# A nanobody against the PapC porin

A phenylalanine sits on a strand of this site, with methionines and charged side chains nearby. The target is PapC, a P pilus assembly porin from Gammaproteobacteria, possibly just one domain of it, and the binder is a 116-residue nanobody. All structures and effects described here come from computation, not measurement.

Target sequence: MRILKTVTVMGRLVDASGKPLKGHHVINHASRGVSEVDGFFSMELSEKSPTLEVRHDSQLLCQFRLDPTSQRENDVLMVGDLRCHPDTLAEAAYKSEKAS

Starting nanobody: QVQLVESGGGLVRTGGSLRLSCAASGSILSKAFVKWYRQAPGLQREWIATIFLKGRTVYASSVEGRFTGSRENEETVYLYLNNLEPEDTAVYYCEVRPIKTQPRYWGQGTQVTVSS

A model of the two together, with the target as the first chain:
Amino acid sequence: MRILKTVTVMGRLVDASGKPLKGHHVINHASRGVSEVDGFFSMELSEKSPTLEVRHDSQLLCQFRLDPTSQRENDVLMVGDLRCHPDTLAEAAYKSEKAS
Amino acid sequence: QVQLVESGGGLVRTGGSLRLSCAASGSILSKAFVKWYRQAPGLQREWIATIFLKGRTVYASSVEGRFTGSRENEETVYLYLNNLEPEDTAVYYCEVRPIKTQPRYWGQGTQVTVSS
């Protein structure tokens, strides 16, 4: 049984107002995509550890925990628009601190 | 070699409409995103629309509400340009970006000129 199974994930990276974010790195383990001018990105997502980190100039800006069991289109996990804003990091840190 | 032909450009008055075509040989469009760009004289190339595999389309804010992209079949994608303004004057290009191969199939462009 392979523990590093991946799925191709595609989506669009946008800011809080829905405008595309160009030139951001979308990272999951060793896989990396770079968002294009329309916000589009494509990369491999680990099914076991399906968290995308978004970085620009090496700084972590937001992150997304995806559901790799979601319905696929042409064997691709299409996640639509991912809205990257600072509250995603602050909310994650708050919830993690509160649960501990 | 995949050949891309943009067509449908022309001269139109302000408020007019045009339909641009992006045609590709074979059935490559069924497994590719189609993106539209334009370049006005003296300006950088501007992304204007992306048509996803199932027809979902996203637009730059400068054209949203006026332009509509659609897939017509496995060889042709359209971009409908409505309510055109002089600022829309540019050469329009389509890019066919296959999901599993190189993303760099570009046409030679089609000129759109919008007069007052």
């Amino acid at each position: 049984m392979r523990i590093l199974k991946t799925v191709t994930v595609m989506g669009r990276l946008v800011d809080a107002s829905g405008k595309p974010l160009k030139g951001h790195h979308v990272i999951n383990h060793a896989s990396r995509g770079v968002s294009e001018v329309d916000g589009f990105f494509s990369m491999e997502l680990s099914e076991k550890s399906p968290t995308l980190e978004v970085r620009h100039d090496s700084q972590l800006l937001c992150q997304f925990r995806l559901d790799p069991t979601s319905q696929r289109e042409n064997d691709v996990l299409m996640v639509g628009d991912l809205r990257c804003h600072p509250d995603t990091l602050a909310e994650a840190a708050y919830k993690s601190e509160k649960a501990s | 070699q995949v050949q891309l032909v943009e067509s449908g450009g022309g001269l139109v008055r302000t408020g007019g409409s045009l339909r641009l075509s992006c045609a590709a040989s074979g059935s490559i469009l069924s497994k590719a995103f189609v993106k539209w760009y334009r370049q006005a004289p003296g300006l950088q190339r501007e992304w204007i629309a992306t048509i996803f595999l199932k027809g979902r389309t996203v637009y730059a804010s400068s054209v949203e509400g006026r332009f509509t992209g659609s897939r017509e079949n496995e060889e042709t994608v359209y971009l409908y340009l409505n309510n055109l303004e002089p600022e829309d004057t540019a050469v329009y290009y389509c890019e066919v970006r296959p999901i599993k191969t190189q993303p760099r199939y570009w046409g030679q462009g089609t000129q759109v000129t919008v007069s007052s």

Numbering runs sequentially along each chain, without an antibody scheme. Every swap is in the binder, and each design is built on and compared with the current lead, initially the starting nanobody.

## The charged contacts and the target's Phe40

In the Arg56 to Asn variant, the binder's predicted hold on the target is weaker. In CDR2, Arg56 forms a salt bridge with target Asp81, despite lying near the like charge of target Arg12. Short, neutral asparagine cannot replace that bridge, which may be why the design has no reliable pose.

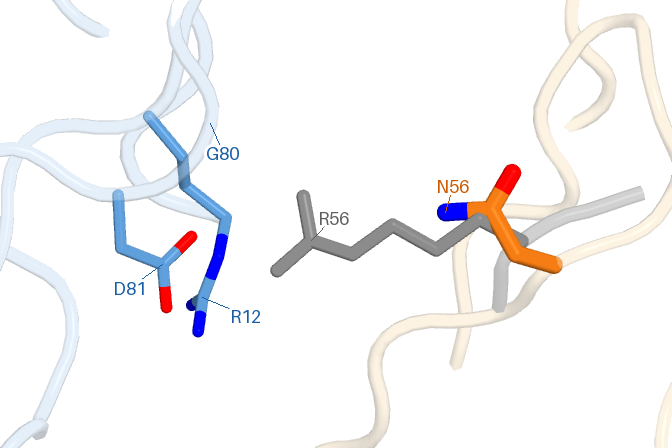
Arg56 to Asn on the earlier pose, near target Arg12 and Asp81, with the old side chain gray, the new one orange and target residues blue. Throughout, dashed lines are the polar contacts of just the one model drawn; the text counts only contacts that most of the models share.

Lys54 to Leu and Arg97 to Lys are evaluated together, and the computed call is unfavorable. Lys54 in CDR2 rests against target Glu73, while Arg97 in CDR3 pairs with target Glu36 and lies on target Phe40. The variant cannot be placed with confidence, and neither swap can be blamed alone.

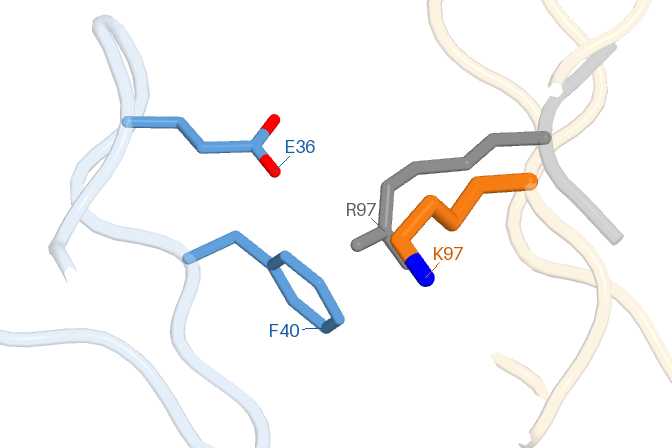
Arg97 to Lys, with target Glu36 and Phe40.

It would seem that Phe33 to Met leaves predicted affinity higher, and this design becomes the current lead. The CDR1 ring packs against target Met10 and Phe40. Methionine keeps only Phe40, while binder Thr50 gains packing against target Asp38. A flexible side chain may let the surfaces settle together more comfortably.

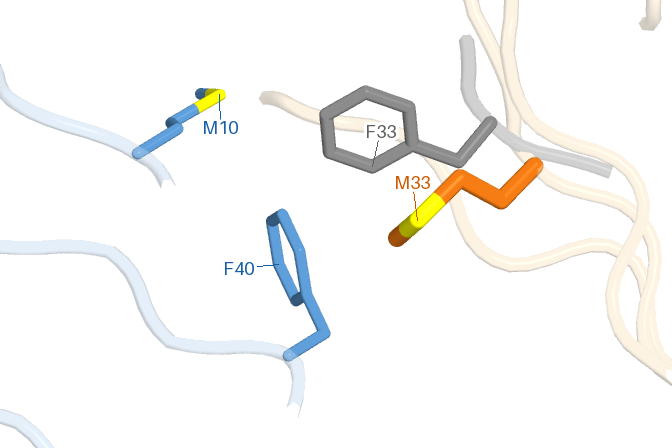
Phe33 to Met, with target Met10 and Phe40.

For the variant with Arg97 to Ile and Lys100 to Pro, both in CDR3, we'd expect stronger binding than the current lead's, so both are carried forward. Ile97 gives up arginine's hold on target Glu36 and Phe40. Lys100 has no steady partner, whereas proline brushes target Met10, Asn74 and Val76. The pose shifts: binder Ile99 gains target Val76, and Thr50 loses its added packing. The loop may be better shaped, but the credit belongs to the pair.

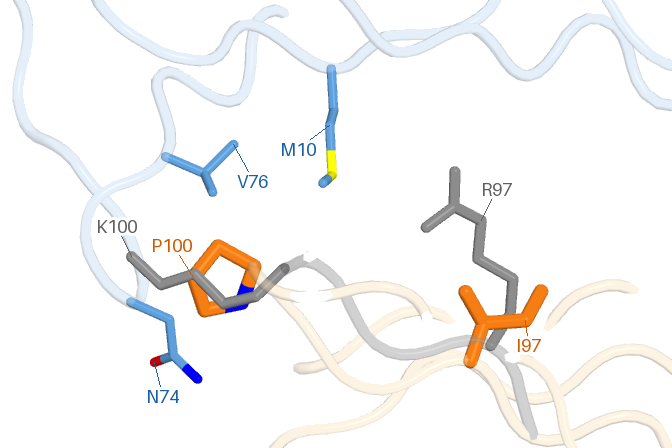
Lys100 to Pro and Arg97 to Ile, with the old binder laid onto the new pose beside target Met10, Asn74 and Val76.

## The target's Asp38, Met10 and Arg12

Thr50 to His is predicted to weaken binding greatly. This CDR2 threonine hydrogen-bonds to target Asp38, and with histidine no dependable pose emerges. The ring is probably too bulky for a spot that suits a small hydroxyl side chain.

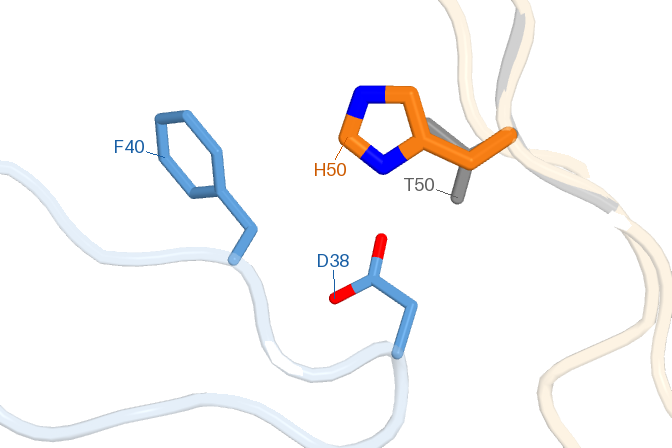
Thr50 to His on the earlier pose, with target Asp38 and Phe40.

Once Ile99 to Leu is in the sequence, modelled affinity is much lower. In CDR3, isoleucine packs against both Met10 and Val76 of the target, but leucine holds only Met10. The two are equally large and similarly hydrophobic, so the position of the branch appears to matter.

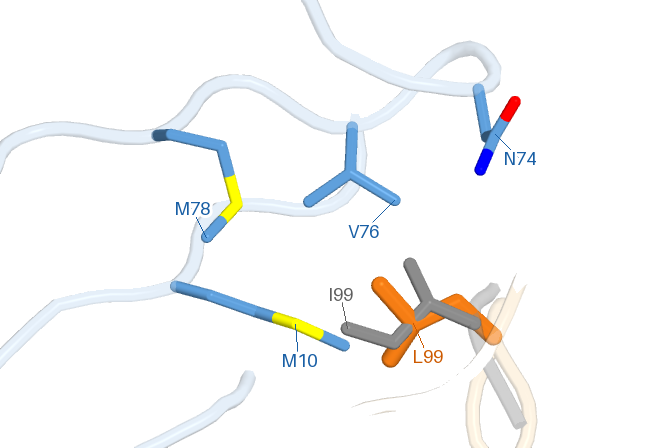
Ile99 to Leu, with target Met10, Asn74, Val76 and Met78.

In the variant combining Lys31 to Gly and Val58 to Ser, the computed hold is far weaker. Lys31 in CDR1 only grazes target Asn74, while Val58 in CDR2 leans on target Arg12. The variant's placement is uncertain. Lost packing or a looser CDR1 could each contribute.

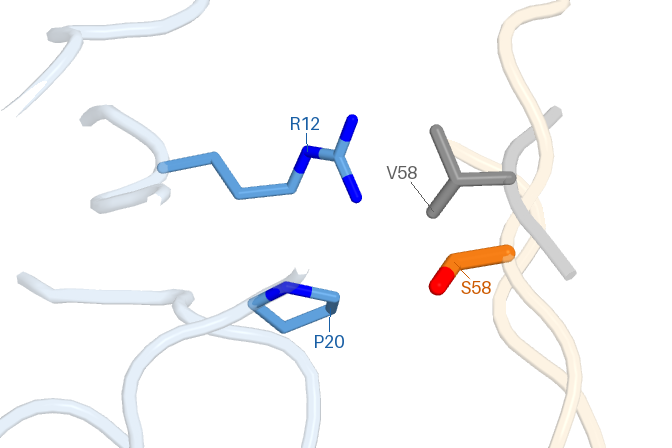
Val58 to Ser, with target Arg12 and Pro20.

The predicted effect of Arg56 to Pro on binding is unfavorable. Proline makes no lasting target contact, so the bridge to target Asp81 goes, though Thr50 regains its packing on target Asp38. As with asparagine, escaping the repulsion from target Arg12 apparently does not repay the lost bridge.

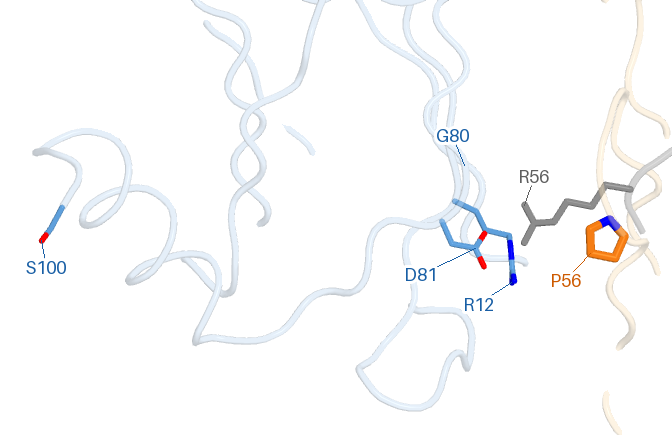
Arg56 to Pro, with target Arg12, Gly80 and Asp81.

Ile99 to Phe would seem to leave modelled affinity far lower. The ring keeps target Met10 and Val76 and also reaches target Met78, so the contacts alone do not explain the drop. Taken with leucine, it suggests that this patch needs a particular shape more than extra hydrophobic surface.

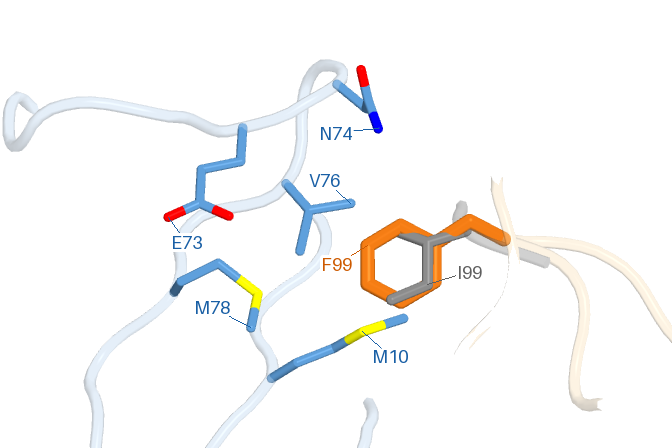
Ile99 to Phe, with target Met10, Val76 and Met78.

For the Lys35 to Glu variant, we'd expect much weaker binding than the current lead's. This CDR1 lysine forms salt bridges with target Glu36 and Asp38 and also packs against the latter. Glutamate would face two negative charges with a third, a likely reason that no credible pose is found.

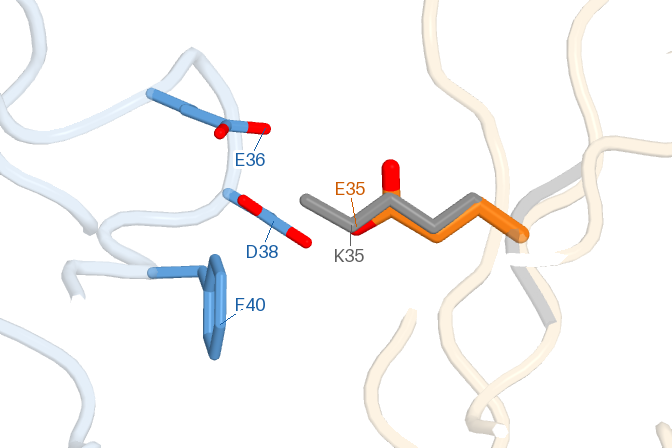
Lys35 to Glu on the earlier pose, with target Glu36, Asp38 and Phe40.

## Along CDR2 and CDR3

Pro98 to Leu is predicted to strengthen binding, and this design becomes the current lead. Neither residue makes steady contact with the target, so the contacts offer no explanation. Removing proline's backbone constraint may help CDR3 present neighboring Ile99.

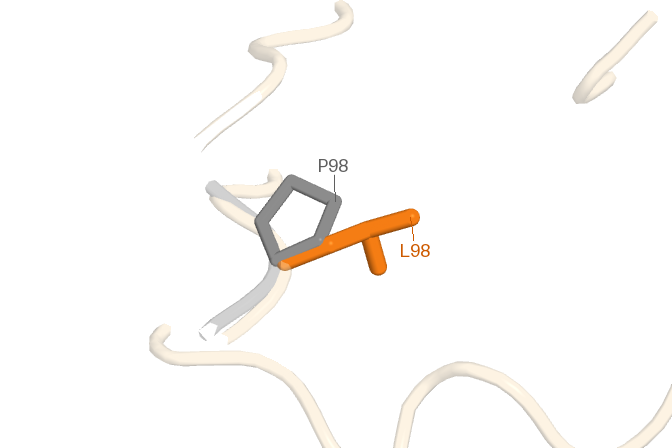
Pro98 to Leu, with no target residue near enough to be drawn.

Once Phe52 to Ser and Val58 to Gly are both in CDR2, computed affinity is much lower. Phe52 lightly touches target Arg12 and Phe40, Val58 packs against that same arginine, and without them the pose is unresolved. Both designs that shrink Val58 fare badly, but each includes a second swap, so valine's importance remains an inference.

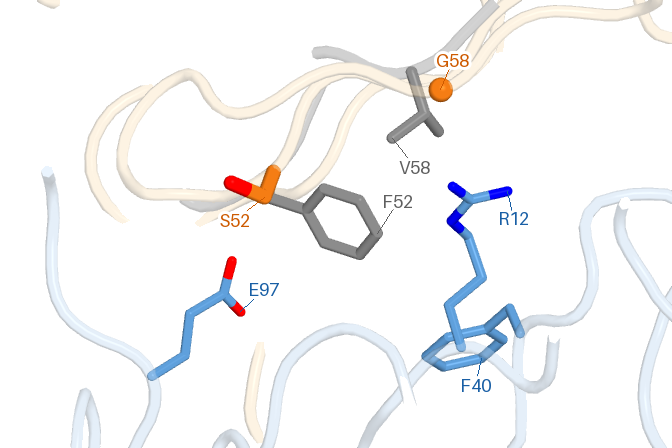
Val58 to Gly and Phe52 to Ser, with target Arg12 and Phe40.

In the Arg56 to Met variant, the modelled hold is weaker. Methionine is long but uncharged, and merely skims target Arg12 and Asp81. Binder Leu53 also loses its packing on target Met78, while Thr50 gains packing on target Asp38. Length alone does not appear to substitute for the salt bridge.

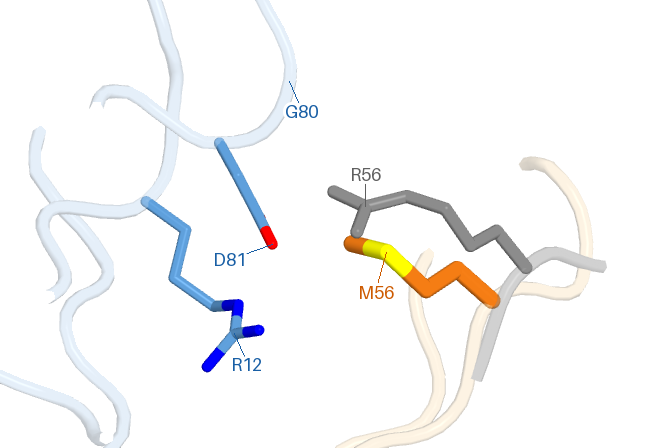
Arg56 to Met, with target Arg12, Gly80 and Asp81.

Pro100 to Thr is evaluated next, and the predicted effect is strongly unfavorable. Proline's light contacts with target Met10, Asn74 and Val76 vanish. Binder Ile99 also loses target Val76, and Leu53 loses target Met78. Such widespread losses suggest that proline helps by setting the loop's shape.

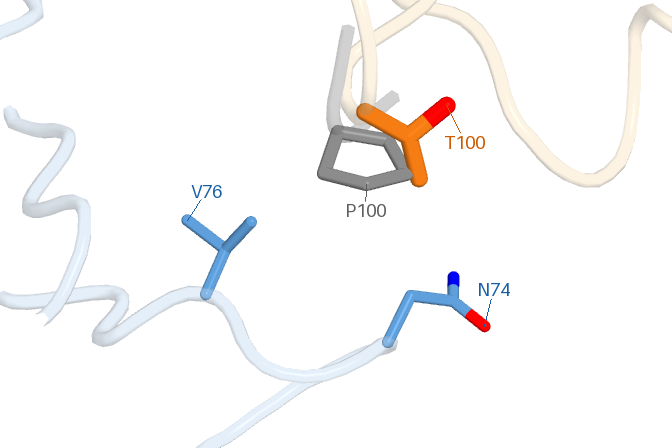
Pro100 to Thr, with target Asn74 and Val76.

It would seem that Arg56 to Lys together with Pro100 to Lys leaves predicted affinity lower. Lys56 keeps both the bridge to target Asp81 and the closeness to target Arg12. Lys100 trades proline's light contacts for a salt bridge with target Asp75, and Thr50 gains packing on target Asp38. Losing proline's rigidity could outweigh these gains, but lysine at 56 may share the cost.

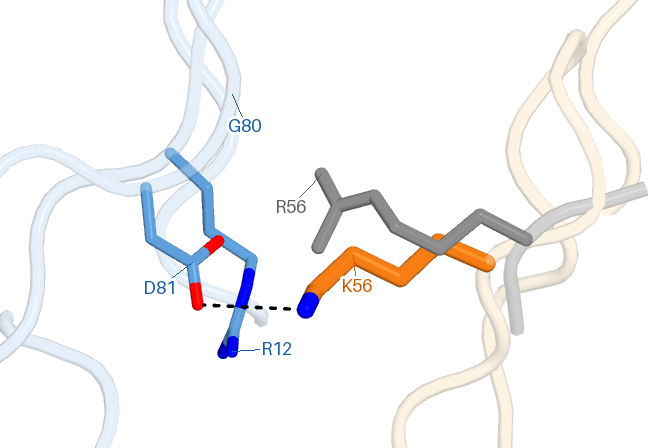
Arg56 to Lys, with target Arg12, Gly80 and Asp81.

For the Thr50 to Ser variant, we'd expect weaker binding than the current lead's. Serine keeps the hydrogen bond to target Asp38 and packs against it too, while binder Phe52 settles onto target Phe40. These contacts do not account for the decline. Threonine's methyl group may help orient the hydroxyl.

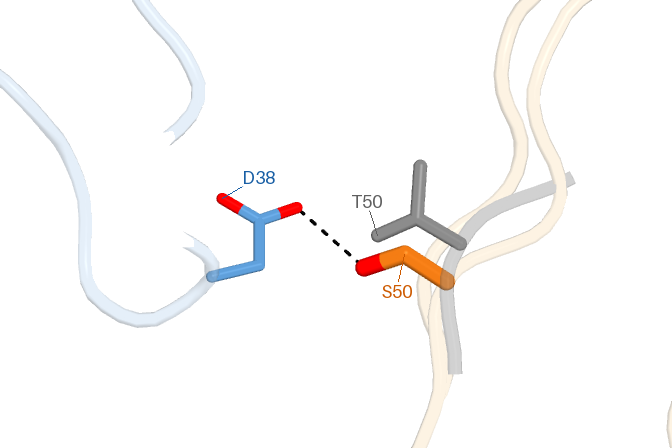
Thr50 to Ser, with target Asp38.

Ile99 to Thr is predicted to weaken binding sharply. Threonine branches where isoleucine does, but it is smaller and polar, a poor match for target Met10 and Val76, and the design has no trustworthy pose. With leucine and phenylalanine, this suggests the position needs both isoleucine's shape and its hydrophobicity.

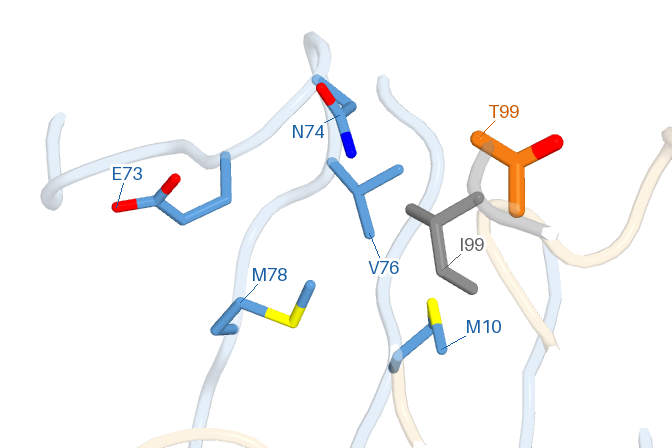
Ile99 to Thr, with target Met10, Val76 and Met78.

## The whole interface

The best design overall carries Phe33 to Met, Arg97 to Ile, Pro98 to Leu and Lys100 to Pro. It is predicted to bind far better than the starting nanobody, though its modelled interface is only moderately confident.

Final nanobody: QVQLVESGGGLVRTGGSLRLSCAASGSILSKAMVKWYRQAPGLQREWIATIFLKGRTVYASSVEGRFTGSRENEETVYLYLNNLEPEDTAVYYCEVILIPTQPRYWGQGTQVTVSS

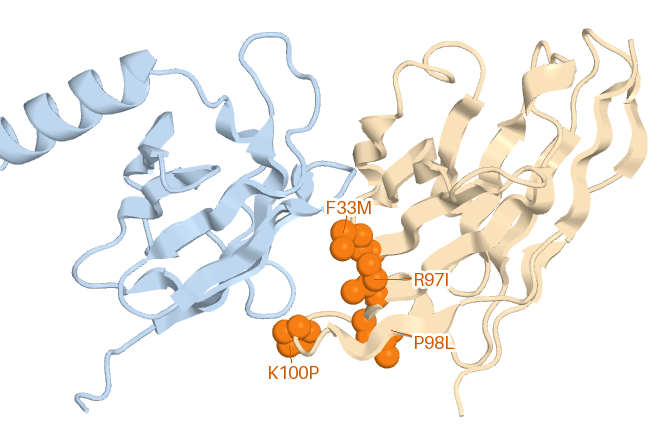
The final complex, with the target pale blue, the binder pale orange and the side chains that differ from the start as orange spheres.

The predictions favor positive charge opposite the target's acidic residues: Lys35 between Glu36 and Asp38, and Arg56 at Asp81, even with target Arg12 nearby. Target Asp38 also suits a small hydrogen-bonding partner, with Thr50 preferred over serine or histidine.

On the hydrophobic side, they favor Ile99 against target Met10 and Val76, supported by Leu98 and Pro100, and flexible Met33 against target Phe40. Ile97 comes with that arrangement but is never tested alone.

Other binder contacts complete the final model without individual tests. Trp47 lies on target Val37 and Asp38, Leu53 on target Asn74 and Met78, Lys54 on target Glu73 and Val58 on target Arg12. Gln102 packs on target Met10 and hydrogen-bonds to target Ser42, and Arg104 pairs with target Glu36.

The predictions argue against an acid at binder position 35, a neutral residue at 56, a bulky ring at 50, reshaping Ile99 or replacing Pro100, and, less surely, trimming Phe52 or Val58. Added contacts alone are a poor guide here, where the modelled target favors matched charges and a closely fitted CDR3.